# Designing a nanobody against a mycobacterial TilS domain

The target was a TilS substrate binding domain protein from Mycobacterium, possibly a single domain of the full protein. The site combined helix, strand and loop residues.

Target sequence: MREDTDLIDTIAARALTAAAAGSGLDTAALTALPGPVRRRVIRRWLLAGGATGLTDKQIRGVDALVTDWHGQGGVAVGSASRGQRLFAGRRDCVLSLRLEPVGKPI

Starting nanobody sequence: QVQLQESGGGLVQAGGSLRLSCAASGRTSSTLAMGWFRQAPGKEREFVTAINWISGLTNYADSVKGRFTISRDNAKNTAYLQMNSLKPEDTAVYYCAGRRGTITTDPDEYDYWGQGTQVTVSS

Structure prediction before any mutation:
């Protein structure tokens, strides 16, 4: 049923704007969202940051940084930029997405 | 809406450097990419560089790779363009632009524009 998907997408777009914290996402605002909406917000945010090849596992991994936070590490996701990867993490109450060069020597 | 204000333009000798700033104000939470375009007299506006506001991914026009560096300061909602090894052909009005989507080189896809700052590189 496409109408349910359209409604969730519309709500998620508004929720993304409302949850914005600089370039990241406020986890308290995300926690207040129903799971399907929250995961759509996370997906939209990752795509907007240039993530490619997103899987449900990766999205649920990022969602766990919001819903089951205990200081765990973040989630690697693909990037459109060759030789670089994106890393979705949490610091304090903010989700962040950062770019990491692959194979960078010390 | 989002307002963009460029600064840092001016006159510089070939081989010199300039640093441009683009400060964003207003409802900036929806801006996902910021970039620089330039327009020389009698030419169309051309892509210089852009940065993804969320991730820091960058894209550079071939003509500026290795000489120009885009960066951002999310706390100040400001993008910077460091221009090194400037050439007379870099002379143009430089425009800052913002977009609600990911990086694109197409100026028609950008939603917000600054007023422009003149960069003149003398021989």
């Amino acid at each position: 049923m496409r109408e349910d998907t359209d409604l969730i997408d519309t709500i998620a777009a508004r929720a993304l704007t409302a949850a914005a914290a600089g370039s990241g996402l406020d986890t308290a605002a995300l926690t207040a969202l129903p799971g399907p909406v929250r995961r759509r917000v996370i997906r939209r945010w990752l795509l907007a940051g240039g993530a490619t090849g997103l899987t449900d596992k990766q999205i649920r991994g990022v969602d766990a940084l919001v819903t089951d936070w205990h200081g765990q590490g973040g989630v690697a996701v693909g990037s459109a930029s060759r030789g670089q990867r994106l890393f979705a993490g949490r610091r304090d109450c903010v989700l962040s997405l950062r770019l990491e060069p692959v194979g960078k020597p010390i | 809406q989002v307002q963009l204000q460029e600064s840092g333009g001016g006159l510089v000798q070939a081989g010199g450097s300039l640093r441009l700033s683009c400060a964003a104000s207003g409802r900036t939470s929806s801006t996902l990419a910021m970039g620089w375009f330039r327009q020389a007299p009698g030419k169309e506006r051309e892509f210089v560089t852009a940065i993804n506001w969320i991730s820091g991914l960058t894209n550079y026009a071939d003509s500026v790779k290795g000489r120009f560096t885009i960066s951002r300061d999310n706390a100040k909602n400001t993008a910077y363009l460091q221009m090194n090894s400037l050439k007379p052909e870099d002379t143009a009005v430089y425009y800052c632009a913002g977009r609600r989507g990911t990086i694109t080189t197409d100026p028609d896809e950008y939603d917000y524009w600054g007023q422009g700052t003149q960069v003149t590189v003398s021989s």

Numbering ran sequentially along each chain, without an antibody scheme. All structures and outcomes came from computation, not experiment.

At the start, the binder's second complementarity-determining loop (CDR2) lay against a target helix ending in Ala48 and Gly49, and against the target's strand residues Leu86, Leu97 and Leu99. CDR1 and CDR3 also reached Ala48, while framework Asn74 hydrogen-bonded to target Ser23. Each round mutated the template, meaning the best design so far.

## Round 1: Position 54

The binder received valine in place of Ile54, which had rested against target Trp45, Ala48, Gly49 and Leu97. Relative to the template, the mutation was predicted to disfavor complex formation and was dropped. No reliable binding arrangement emerged. Valine, one carbon smaller, may have filled this nonpolar patch less well.

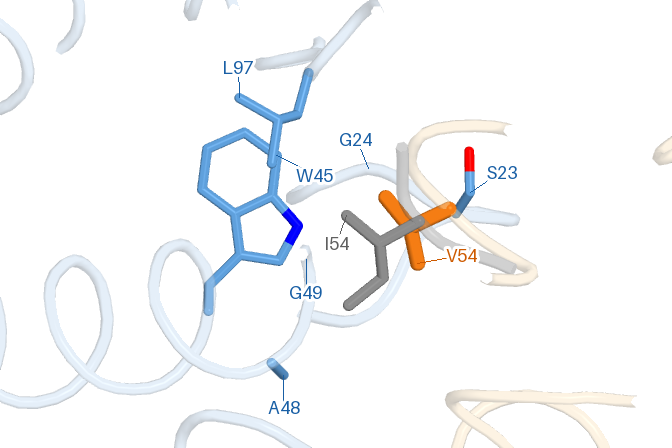
Valine (orange) in place of Ile54 (gray), with target residues including Trp45, Ala48 and Leu97 in blue. The close-ups each come from a single predicted structure, whose polar contacts are dashed; the text follows the consensus of the predictions, so the two can differ.

## Round 2: Positions 55 and 102

Proline went in place of Ser55, and isoleucine in place of Thr102 in CDR3. The serine had hydrogen-bonded to the backbone of target Gly49 and touched Leu97; the threonine had touched target Ala48. The result was a predicted decline in binding, and neither was kept. The variant could not be placed with confidence. Proline's inability to donate a hydrogen bond was one possible cause, though the mutations were not separated.

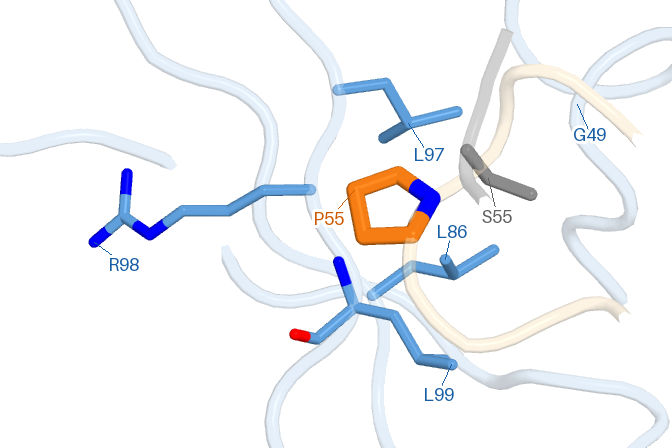
Proline in place of Ser55, near target Gly49, Leu97 and Leu99.

## Round 3: Position 32

Methionine was tried in place of Leu32, the CDR1 residue against target Ala48. The modelled interface was plausibly less stable, so the template stood. No dependable contacts were available to explain this, although a flexible methionine may cost more to hold still than a leucine.

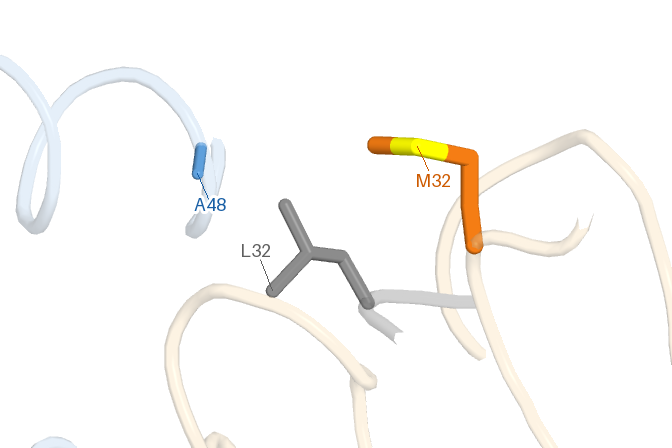
Methionine in place of Leu32, beside target Ala48.

## Round 4: Positions 54 and 101

This round put leucine in place of Ile54 and histidine in place of Gly101 in CDR3. The isoleucine had contacted the target's helix end and Leu97; the glycine had no consistent contact. With both in place, the binder was predicted to outperform the template, and both were carried forward.

Leu54 met target Ser23, Ala48 and Gly49, while His101 found no steady partner. Elsewhere, binder Leu57 gained contact with target Gln84, and binder Thr58 gained backbone hydrogen bonds to target Ser81 and Gln84. CDR2 may have settled closer to that target loop, but neither mutation could be credited alone.

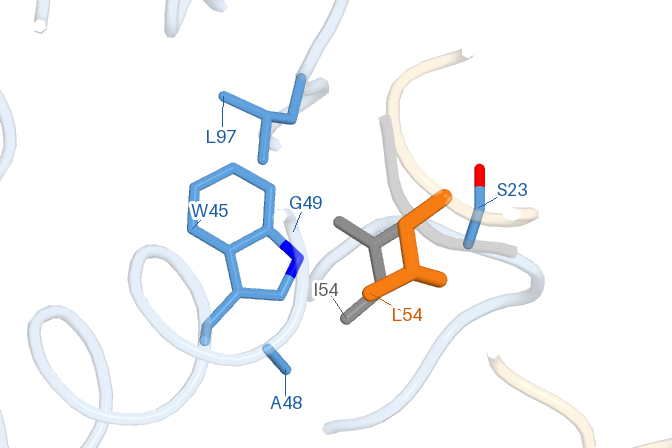
Leucine in place of Ile54, among target Ser23, Trp45, Ala48, Gly49 and Leu97.

## Round 5: Positions 54 and 57

Isoleucine returned in place of Leu54, together with asparagine in place of Leu57. The former leucine had touched target Ser23 and the helix end; the latter had touched target Gly50, Ser79, Ser81, Gln84 and Leu99. The variant was a far worse predicted binder than the template and was discarded. Its position on the target was uncertain, perhaps because a polar amide had replaced a well-surrounded nonpolar side chain.

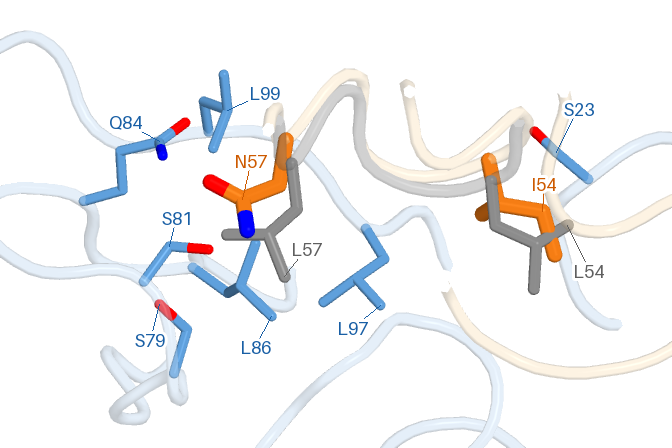
Isoleucine in place of Leu54 and asparagine in place of Leu57, with target Ser23, Gln84 and Leu99.

## Round 6: Positions 55 and 56

CDR2 took phenylalanine in place of Ser55, the hydrogen-bond partner of target Gly49, and isoleucine in place of Gly56, which had grazed target Gln84 and Leu99. Relative to the template, the pair was predicted to strongly disfavor complex formation and was dropped. No convincing complex emerged. The lost hydroxyl, added bulk or reduced loop flexibility could each have contributed.

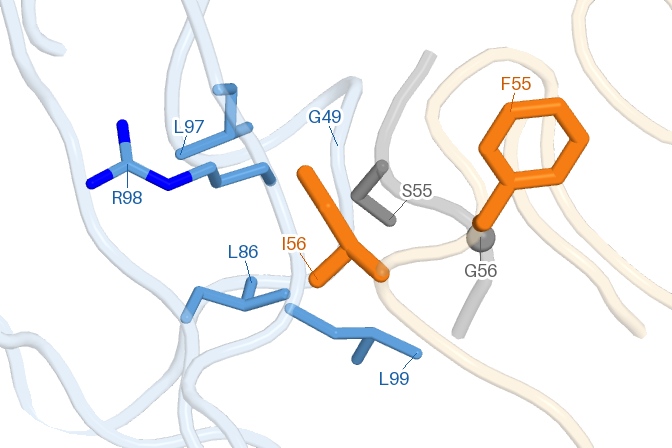
Phenylalanine in place of Ser55 and isoleucine in place of Gly56, near target Gly49, Leu97 and Leu99.

## Round 7: Positions 54 and 57

Tryptophan went in place of Leu54, at the target's helix end, and asparagine in place of Leu57, beside target Gln84 and Leu99. What followed was a steep decline in predicted binding, and the template was retained. The binding geometry was unresolved. Asparagine, shared with round 5, was the common suspect, although tryptophan might also have been too large.

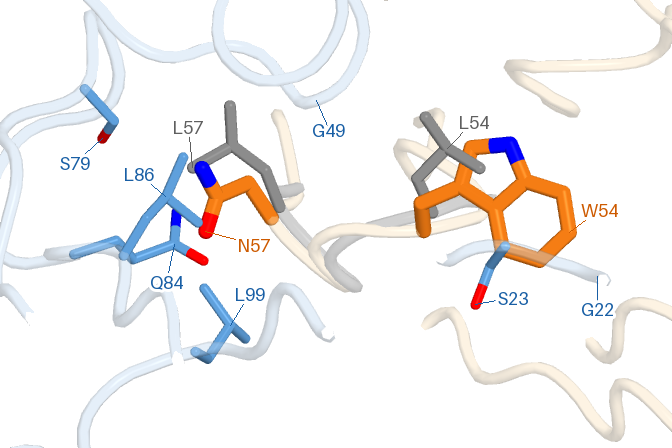
Tryptophan in place of Leu54 and asparagine in place of Leu57, with target Ser23, Gly49, Gln84 and Leu99.

## Round 8: Positions 52 and 56

The mutations were leucine in place of Asn52 and valine in place of Gly56. The asparagine had hydrogen-bonded to the backbone of target Ala48 and touched Gly49; the glycine had skimmed target Gln84 and Leu99. The modelled interface was plausibly much less stable, and neither was kept. No trustworthy arrangement was found. Leucine's side chain could not replace the hydrogen bond, and branched valine may have strained the loop.

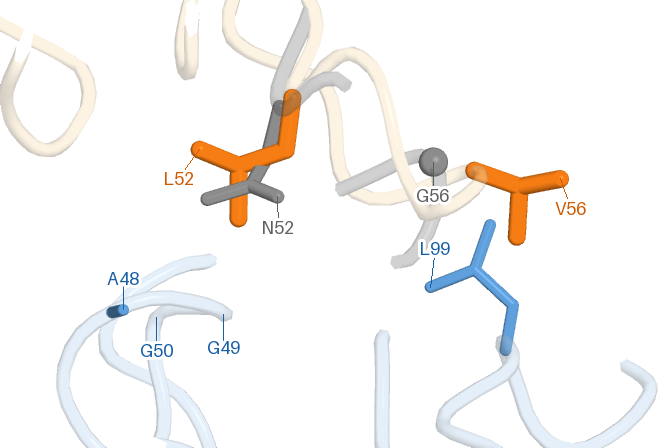
Leucine in place of Asn52 and valine in place of Gly56, near target Ala48, Gly49 and Leu99.

## Round 9: Positions 58 and 102

Histidines went in place of Thr58 and Thr102. The first threonine had hydrogen-bonded to target Ser81 and Gln84; the second had only brushed target Leu47 through Gly50. So mutated, the binder was predicted to outperform the template and replaced it.

His58 lost the Ser81 bond but kept both backbone and side-chain bonding to Gln84 and now also packed against it. His102 settled against Gly50. The flat rings probably offered more contact surface, though their individual shares were unknown.

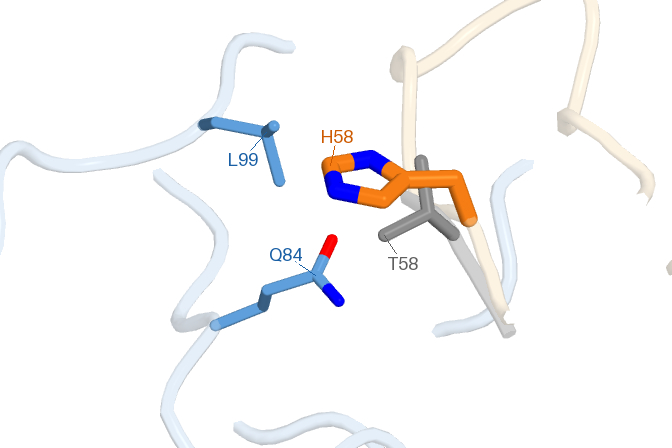
Histidine in place of Thr58, with target Gln84 and Leu99.

## Round 10: Position 32

Tyrosine was tried in place of Leu32, still against target Ala48. The variant was a better predicted binder than the template and was carried forward. Tyr32 touched the same alanine, so no new partner explained the gain. Its ring may have covered the alanine's methyl group better than leucine or the flexible methionine of round 3.

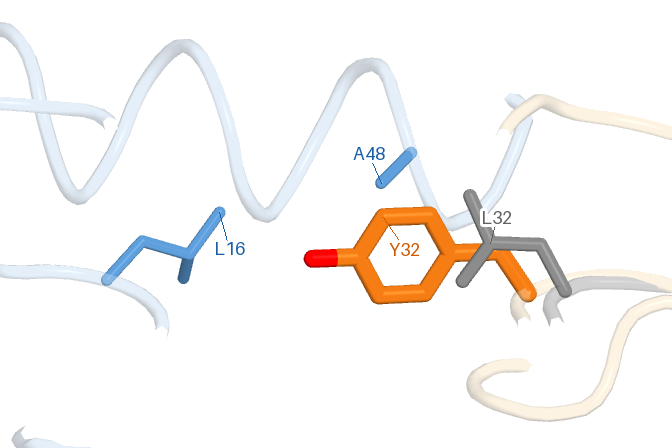
Tyrosine in place of Leu32, near target Leu16 and Ala48.

## Round 11: Position 57

Asparagine alone went in place of Leu57, which had contacted target Gly50, Ser79, Gln84 and Leu99. Relative to the template, it was predicted to strongly disfavor complex formation and was dropped. The binder had no well-defined placement. Because the two side chains are similar in size, this isolated mutation pointed to a need for nonpolar character.

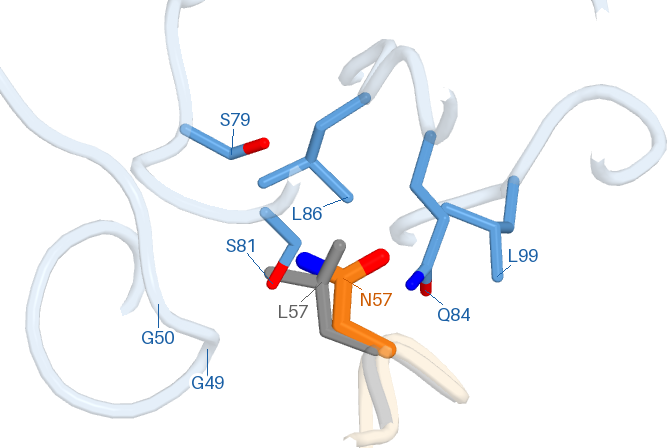
Asparagine in place of Leu57, among target Gly50, Ser79, Gln84 and Leu99.

## Round 12: Position 53

The binder received leucine in place of Trp53, a CDR2 residue in only glancing contact with target Ser23. The result was an improvement in predicted binding, and the mutation joined the template. Leu53 made the same marginal contact, so the contacts did not explain the gain.

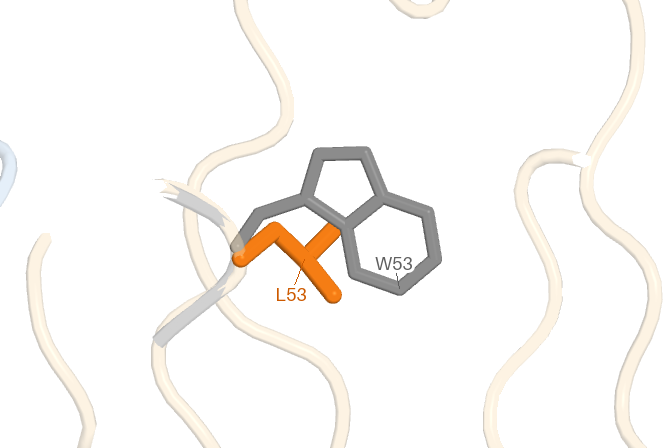
Leucine in place of Trp53, with no target residue near enough to draw.

## Round 13: Position 57

Asparagine was again put in place of Leu57, whose target contacts now also included Leu86. The modelled interface was plausibly far less stable, and leucine stayed. Once more no reliable complex appeared, supporting the inference that a polar group was poorly suited beside the target's leucines.

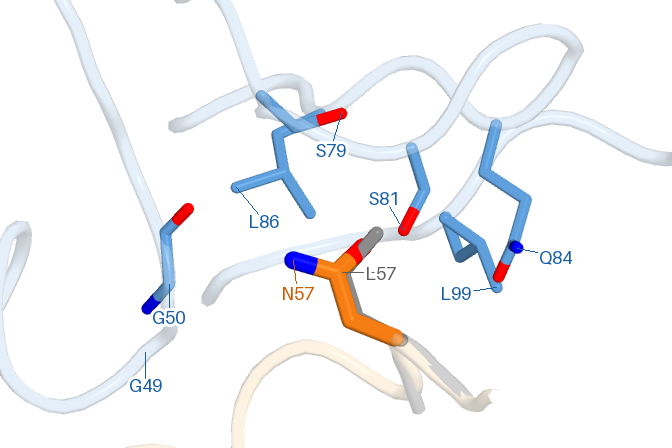
Asparagine in place of Leu57, near target Gln84, Leu86 and Leu99.

## Round 14: Position 32

Tryptophan went in place of Tyr32, which had covered target Ala48. With it, the binder was predicted to underperform the template by a wide margin, so tyrosine stayed. Trp32 held no steady contact, and binder His58 lost its hydrogen bonds and packing with target Gln84. The larger ring may have shifted the whole binder, disturbing another part of the interface.

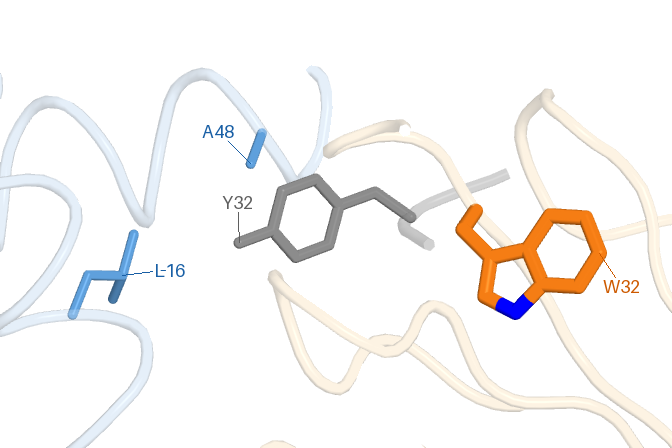
Tryptophan in place of Tyr32, near target Leu16 and Ala48.

## Round 15: Position 54

Isoleucine alone went in place of Leu54, which had touched target Ser23, Ala48 and Gly49. The variant was predicted to be about as good a binder as the template, which was retained. Ile54 traded Ser23 for target Trp45 and Leu97, and binder Ser55 gained a backbone-to-backbone hydrogen bond with target Leu99. The two isomers apparently offered comparable fits, further implicating asparagine in round 5.

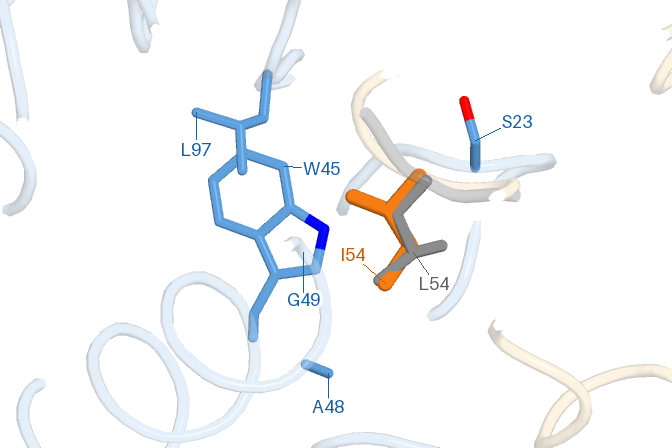
Isoleucine in place of Leu54, among target Ser23, Trp45, Ala48, Gly49 and Leu97.

## Round 16: Positions 29 and 55

Glutamine went in place of Ser29 in CDR1, which had grazed target Thr17, and glycine in place of Ser55, which had bonded to target Gly49 and touched Leu97. Relative to the template, the pair was predicted to strongly disfavor complex formation and was dropped. No clear binding mode emerged. Loss of the Ser55 hydroxyl would fit rounds 2 and 6 too, but every such variant carried a second mutation.

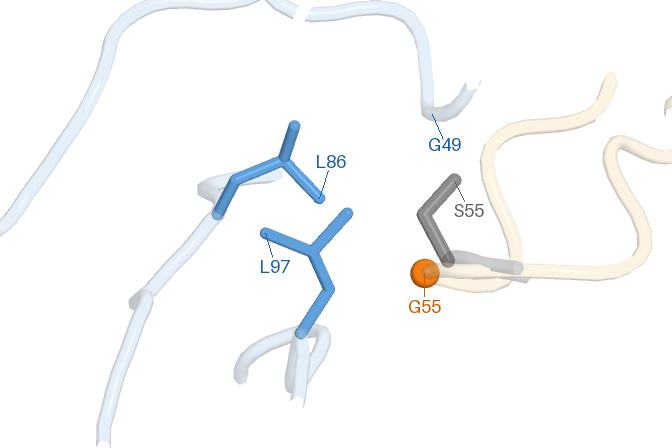
Glycine in place of Ser55, near target Gly49, Leu86 and Leu97.

## What this target wanted from a binder

The best design came from round 12 and carried Tyr32, Leu53, Leu54, His58, His101 and His102. It was predicted to bind far better than the starting nanobody, with a confidently modelled interface.

Final sequence: QVQLQESGGGLVQAGGSLRLSCAASGRTSSTYAMGWFRQAPGKEREFVTAINLLSGLHNYADSVKGRFTISRDNAKNTAYLQMNSLKPEDTAVYYCAGRRHHITTDPDEYDYWGQGTQVTVSS

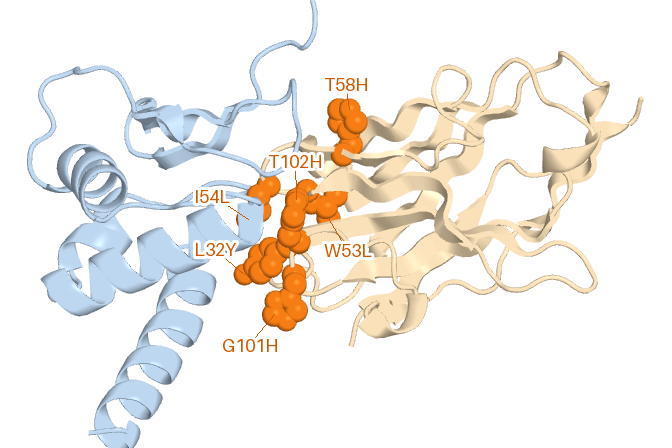
The final complex, with the target pale blue, the binder pale orange and side chains differing from the start as orange spheres.

The predictions favored an interface carried mainly by CDR2. The clearest preference was for nonpolar Leu57 against target Gly50, Ser79, Gln84, Leu86 and Leu99. Binder position 54 suited leucine or isoleucine at the helix end. Binder Asn52 and Ser55 supplied small polar groups that bonded to the backbone of target Ala48 and Gly49; keeping them and the binder's Gly56 looked prudent, although none was mutated alone.

Around this core, the predictions favored Tyr32 over target Ala48 and, as a pair, His58 against target Gln84 and His102 against target Gly50. Binder Leu53 helped for unclear reasons, and the contribution of His101 remained unknown. They disfavored asparagine at binder position 57, valine at 54, and methionine or tryptophan at 32, with less certain warnings against bulky side chains at 54, 55 and 56.